Q: Which surface of the target does the binder cover?

A: The target is a single-stranded DNA-binding protein from an Omnitrophica bacterium. The binder, a 68-residue minibinder, lays two helices across its strands and neighboring loops, a surface of mixed aromatic, aliphatic and charged side chains. All structures and outcomes here are computed predictions, not measurements.

Q: The target is: MSIEINSIVIGGNLTRDVVVKDIGSGRSVATFTVASNRTYIMNGEKKQEVAFIDVDVWGPMGQNCAKYLHKGSPVVVVGRIKQDTWQAQDGSKRSKLKVLASNVQFLSAGSSGQQGSSTPETDVDSTDFSWEE

The starting binder is: SERAEFAEAFMIYVKDDFEEFMRDWAEGLARKGGPITEEDRALFARSLAQFMASKATNFEDEYRVDAQ

The predicted pose of the binder on its target:
Amino acid sequence: MSIEINSIVIGGNLTRDVVVKDIGSGRSVATFTVASNRTYIMNGEKKQEVAFIDVDVWGPMGQNCAKYLHKGSPVVVVGRIKQDTWQAQDGSKRSKLKVLASNVQFLSAGSSGQQGSSTPETDVDSTDFSWEE
Amino acid sequence: SERAEFAEAFMIYVKDDFEEFMRDWAEGLARKGGPITEEDRALFARSLAQFMASKATNFEDEYRVDAQ
Repeated sequence: MSIEINSIVIGGNLTRDVVVKDIGSGRSVATFTVASNRTYIMNGEKKQEVAFIDVDVWGPMGQNCAKYLHKGSPVVVVGRIKQDTWQAQDGSKRSKLKVLASNVQFLSAGSSGQQGSSTPETDVDSTDFSWEE
Repeated sequence: SERAEFAEAFMIYVKDDFEEFMRDWAEGLARKGGPITEEDRALFARSLAQFMASKATNFEDEYRVDAQ
């Protein structure tokens, strides 16, 4: 029996602006790269990892990515992993992974509707998660 | 025709990845040095065929699913 499960969720920030490839007949593929960071503490020191993950988004969803996202934009991507393989000049196998997106969630840092955002009750500054993000 | 439309779409889709493939091969040949041999050409041909086949298979699946 083979297990047929391939689903991934990643979040991070775009490393550059979205590129849209117009492939004719009203079809398009948007591509971008997400920098996914992890910060942790080891021996009292902050350490950081980063993964750079390529994403393809087909059709109108991809065009919306190009319209609303830019270098540095925060995003969450849900999709599946796709892999390409080939041989290099020295005979070694190369592979490249990408995410084929099924959903892209835009994470606006907050529009200008700033500050004073209403929170339960009163104190808009200290008790409300939303005042930060 | 639909065959021509598909082929044109694929070539646009694959262009950047093909350029990366070519750069990787050029860097490998530079590291090896010397003249390009018949063995180099034979491996390149097989590697290119593998690259294009892999890309075409993945593209066809994605292209057919995108039902705009």

Edits always name binder residues. What comes of F21Y, where the phenylalanine rests against target W86?

A: Computed binding stays level, so the starting design remains the current lead. Tyrosine also rests on W86, suggesting room for its hydroxyl.

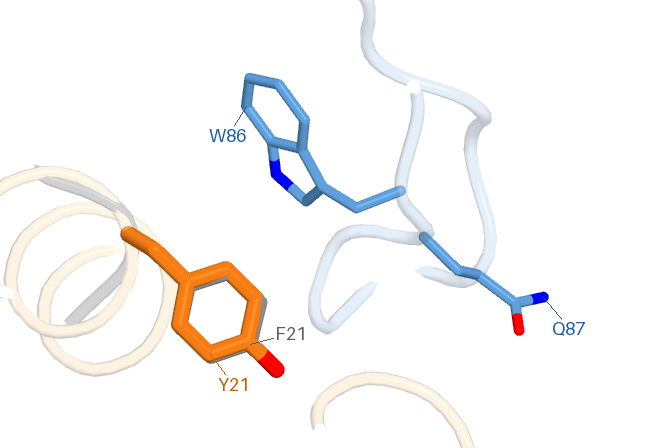
F21Y beside target W86 and Q87, with the old side chain gray, the new one orange and target residues blue. The close-ups each come from a single predicted structure, whose polar contacts are dashed; only those that persist from model to model count as bonds in the text.

Q: The next step combines E8R, S47G, Q50M and E62D. E8 has no steady contact, S47 hydrogen-bonds to target Q87's backbone, Q50 grazes target T85 through Q87, and E62 lies on target W58 and L100.

A: This outperforms in silico and becomes the current lead. R8 stays uninvolved and G47 loses the hydrogen bond, but M50 packs against Q87. D62 keeps its packing and pairs with target K82, despite nearby target D56. The added packing and salt bridge may help, though no edit is isolated.

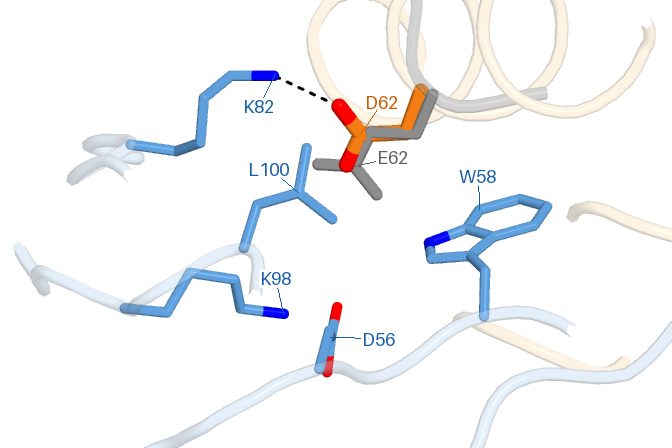
E62D with target D56, W58, K82, K98 and L100.

Q: What about I12V, where isoleucine touches target I23?

A: The model sees no real change, and I12 stays. Valine still reaches I23, so a slightly smaller hydrophobic side chain seems sufficient.

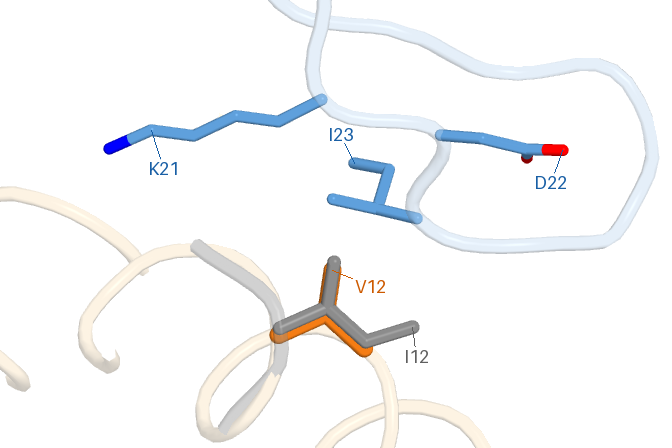
I12V with target K21, D22 and I23.

Q: Now I12N, D24G, K55E and A67N. I12 touches target I23, D24 and K55 form salt bridges with target R94 and D84 respectively, and A67 brushes target R27.

A: Computed binding goes down sharply, and no reliable pose emerges. Plausibly, asparagine suits I23 poorly, glycine forfeits a charge pair and loosens the helix, and glutamate repels D84. Their shares cannot be separated.

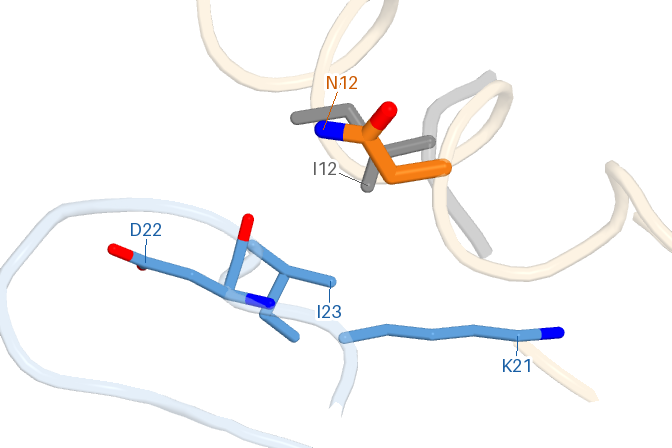
I12N, laid onto the earlier design's pose, with target K21, D22 and I23.

Q: And K55A with V65A? K55 pairs with target D84 but sits near the positive target K98, while V65 has no steady contact.

A: By the model, this is more likely to bind, and it becomes the current lead. A55 only skims D84, and A65 remains uninvolved. Elsewhere, binder Y13 hydrogen-bonds to target K82, and binder D16 regains a salt bridge with target K21. Relieved repulsion or alanine's preference for helices could contribute, but the cause is uncertain.

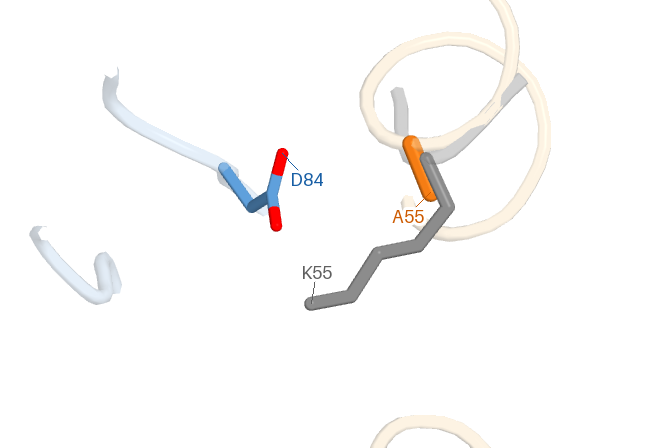
K55A beside target D84.

Q: What does W25S do? The tryptophan hydrogen-bonds to target Q87's backbone and covers target A88 and Q89.

A: Computed binding goes up, making this the current lead. Serine hydrogen-bonds to Q89, and binder D40 gains a backbone hydrogen bond with that same residue. A small polar side chain may let this target loop settle closer.

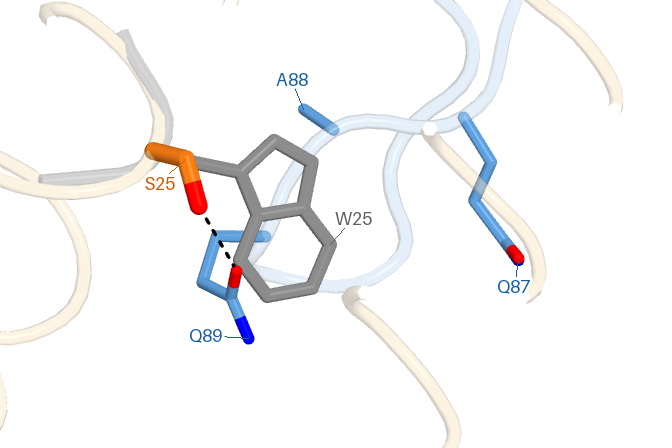
W25S with target Q87, A88 and Q89.

Q: Next come E5R, I12T, L43K and D66R. E5 grazes target S25, I12 touches target I23, L43 skims the target's Q89 loop, and D66 lies on target W58 while pairing with target R27.

A: The variant underperforms badly in silico. R5 and K43 make only glancing contact, T12 loses I23, and R66 trades the salt bridge for a backbone hydrogen bond. Lost hydrophobic packing and a positive charge beside R27 are both suspects.

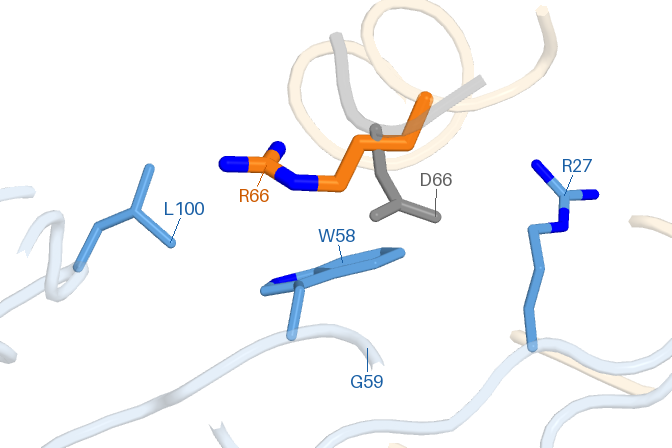
D66R with target R27, W58, G59 and L100.

Q: What about A53G with A55K? A53 has no steady contact, and A55 hardly reaches target D84.

A: Computed binding holds steady, and the current lead stands. K55 pairs with D84 again, but binder D16 and D17 lose salt bridges to target K21 and K96, perhaps cancelling the gain. Lysine's harmless return also cautions against crediting K55A alone earlier.

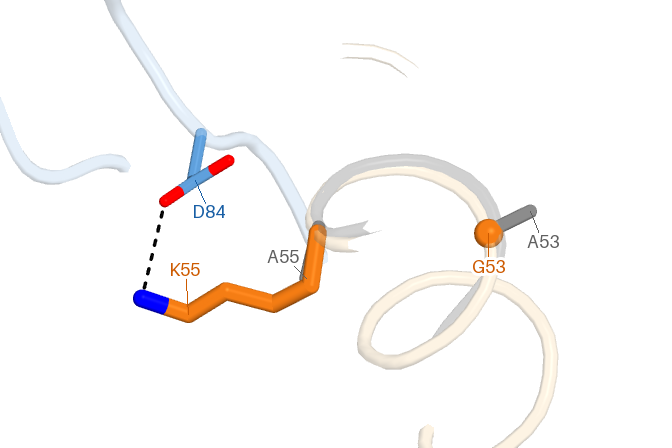
A55K, made together with A53G, near target D84.

Q: Suppose A55K comes with D24E instead, where D24 pairs with target R94?

A: It performs about equally in silico and is not kept. K55 makes the same exchange of salt bridges, while E24 scarcely reaches R94. That pairing seems dispensable in this combination.

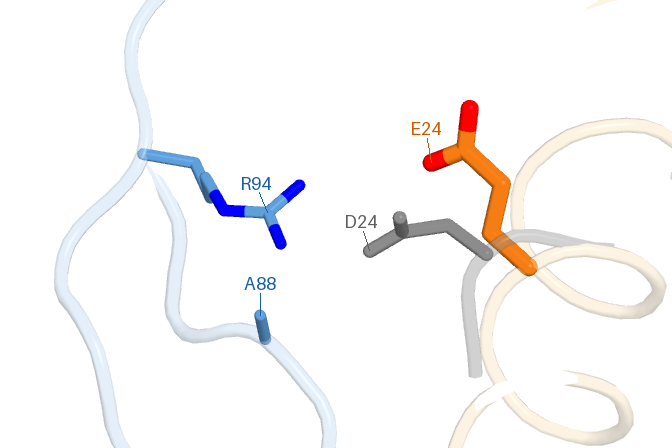
D24E with target A88 and R94.

Q: How does F21W fare, replacing the phenylalanine against target W86?

A: The model finds it far less likely to bind. Tryptophan still touches W86, but binder S25 loses its hydrogen bond to target Q89. Since tyrosine is tolerated, the larger double ring may be too bulky here.

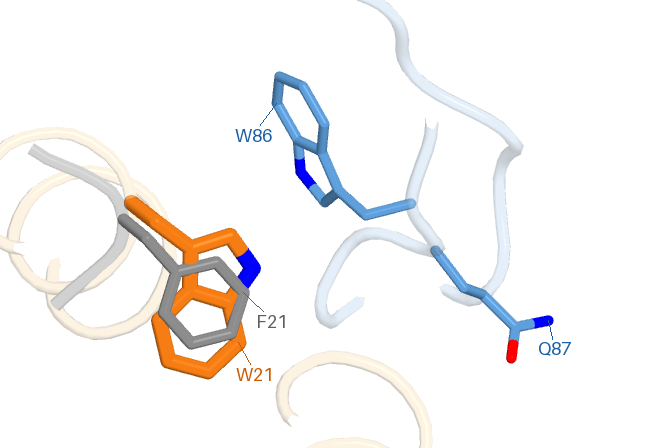
F21W with target W86 and Q87.

Q: And L43R, where leucine skims target Q87, Q89 and G91?

A: Computed binding is essentially unchanged, so L43 stays. Arginine hydrogen-bonds to target D90's backbone as binder S25 lets go of Q89, possibly an even trade. Losing that serine bond is therefore unlikely to explain a large drop alone.

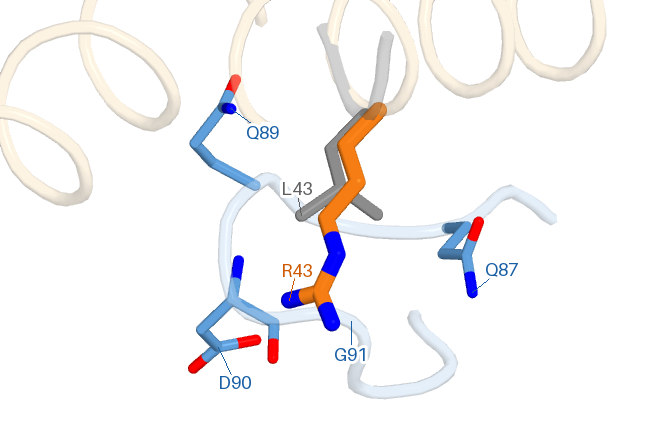
L43R with target Q87, Q89, D90 and G91.

Q: This step joins F21Y, M50W, F59I and Y63V. On the target, F21 touches W86, M50 touches W86 and Q87, F59 touches W58, and Y63 spans I23, R27 and W58.

A: Computed binding falls steeply, with no dependable pose. F21Y alone is neutral in the starting design, so suspicion falls on crowding by W50 and the loss of aromatic rings around W58.

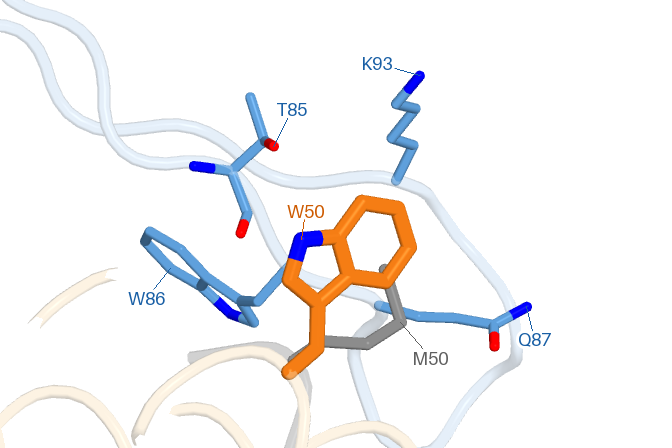
M50W with target T85, W86, Q87 and K93.

Q: What of Y13A with M50L? Y13 packs against target V29 and D56 and hydrogen-bonds to target D56 and K98, while M50 lies on target W86 and Q87.

A: By the model, binding becomes much less likely. A13 retains only a backbone hydrogen bond to target K21, and L50 keeps Q87 but loses W86. Removing tyrosine's ring and hydroxyl probably costs most, though the edits are not separated.

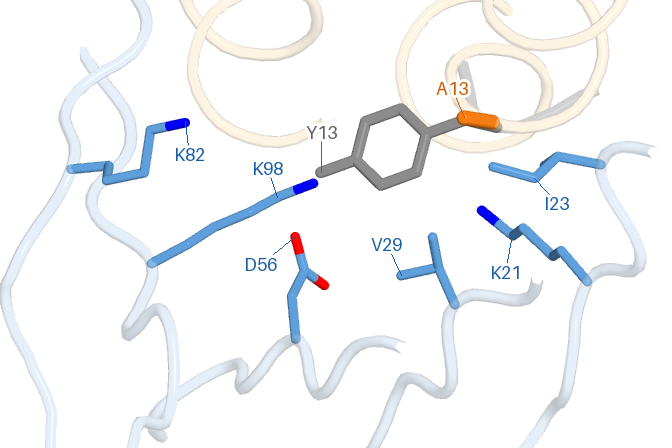
Y13A with target K21, I23, V29, D56, K82 and K98.

Q: Then F44Y and D62W? F44 grazes target Q89. D62 lies on target W58 and L100 and pairs with target R80 and K82.

A: In silico, the pair underperforms by a wide margin. Y44 still only grazes Q89. W62 packs against W58, K82 and L100 but forms no salt bridges, suggesting that bulk cannot replace negative charge here.

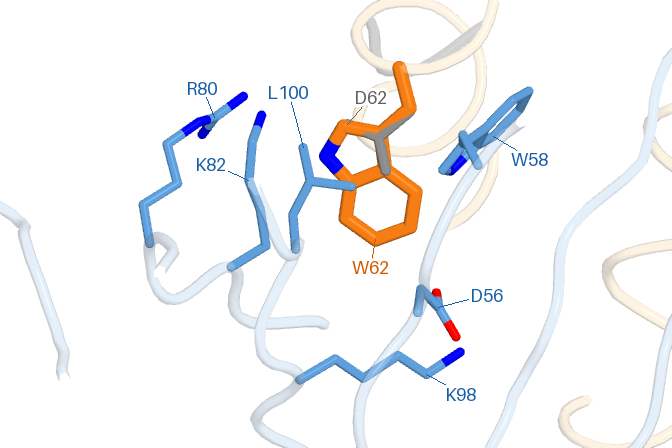
D62W with target D56, W58, R80, K82, K98 and L100.

Q: How about L29I with M50G? L29 touches target Q89, and M50 covers target W86 and Q87.

A: Computed binding goes down. I29 keeps its contact, whereas G50 barely reaches target T85 and W86. Glycine probably leaves a gap and may weaken the helix.

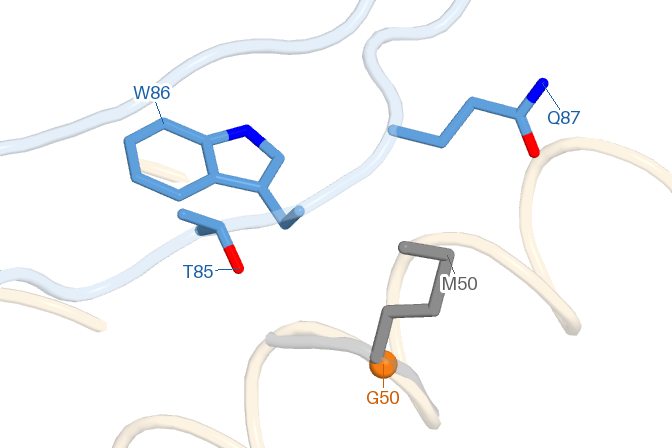
M50G with target T85, W86 and Q87.

Q: And L29I alone, at that same contact with target Q89?

A: The model finds it about as likely to bind, and the current lead stands. Isoleucine preserves the packing, which points to M50G as the cause of the preceding drop.

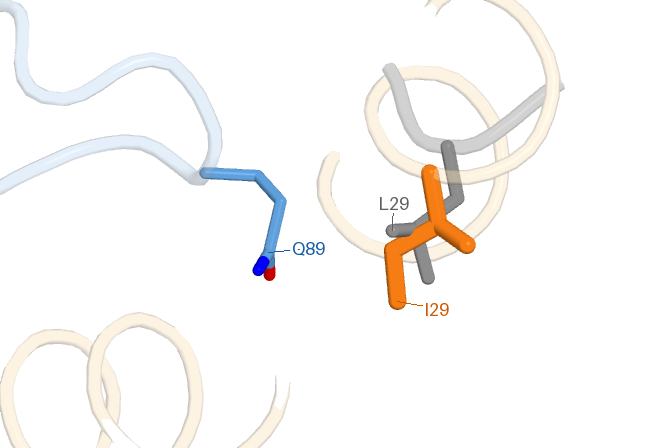
L29I beside target Q89.

Q: Consider A55M, N58D, D62M and D66Y. On the target, A55 skims D84, N58 hydrogen-bonds to D84 and Q83's backbone, D62 pairs with R80 and K82, and D66 pairs with R27.

A: This underperforms severely in silico and yields no trustworthy pose. Methionine and tyrosine cannot replace the aspartates' salt bridges, and D58 would face the negative D84. Any of these might contribute.

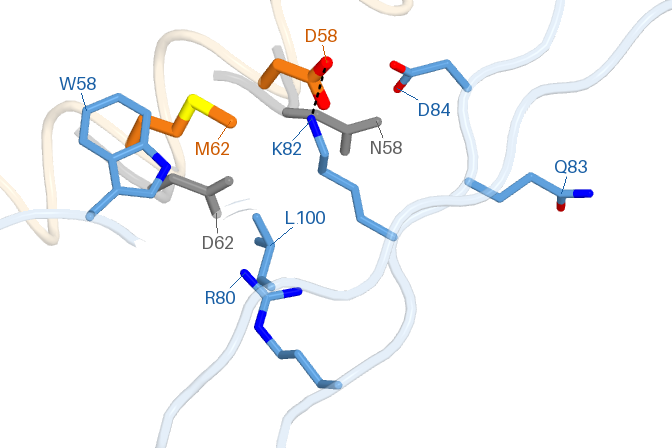
D62M and N58D with target W58, R80, K82, Q83, D84 and L100.

Q: What happens with I12M and A55L? I12 touches target I23, and A55 skims target D84.

A: The design is less likely to bind, by the model. M12 keeps I23 and L55 packs against D84, while binder D16 and D17 lose salt bridges to target K21 and K98. Leucine may crowd D84 without offering lysine's compensating charge, but I12M could also matter.

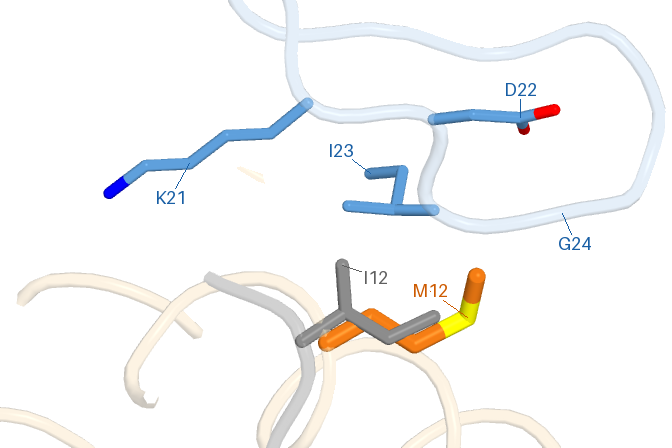
I12M with target K21, D22, I23 and G24.

Q: Which design is best overall?

A: The one reached with W25S, which also carries E8R, S47G, Q50M, K55A, E62D and V65A. It far outperforms the start in silico, with a confidently predicted interface.

Its sequence is: SERAEFARAFMIYVKDDFEEFMRDSAEGLARKGGPITEEDRALFARGLAMFMASAATNFEDDYRADAQ

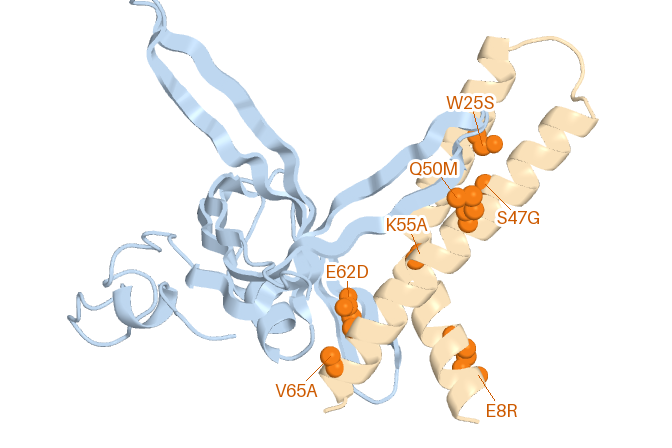
The final complex, with the target pale blue, the binder pale orange and side chains that differ from the start as orange spheres.

Q: What does this target want from a binder?

A: The predictions favor hydrophobic packing interspersed with matched charges. On the first helix, that means isoleucine or valine at 12 against target I23, tyrosine at 13 reaching target D56 and K98, phenylalanine or tyrosine at 21 against target W86, and a small polar serine at 25 beside target Q89.

On the second helix, they favor methionine at 50 over target W86 and Q87, asparagine at 58 by target D84, and aromatics at 59 and 63 around target W58. Aspartates at 62 and 66 complement target R80, K82 and R27. Much of this evidence comes from combined edits, so individual contributions remain uncertain.

Positions 29 and 43 tolerate the substitutions tried singly, and 55 accepts alanine or lysine. The predictions argue against tryptophan at 21 and glycine at 50 and, more tentatively, against polar residues at 12, removing the interface's aromatic rings, or giving up the negative charges at 62 and 66.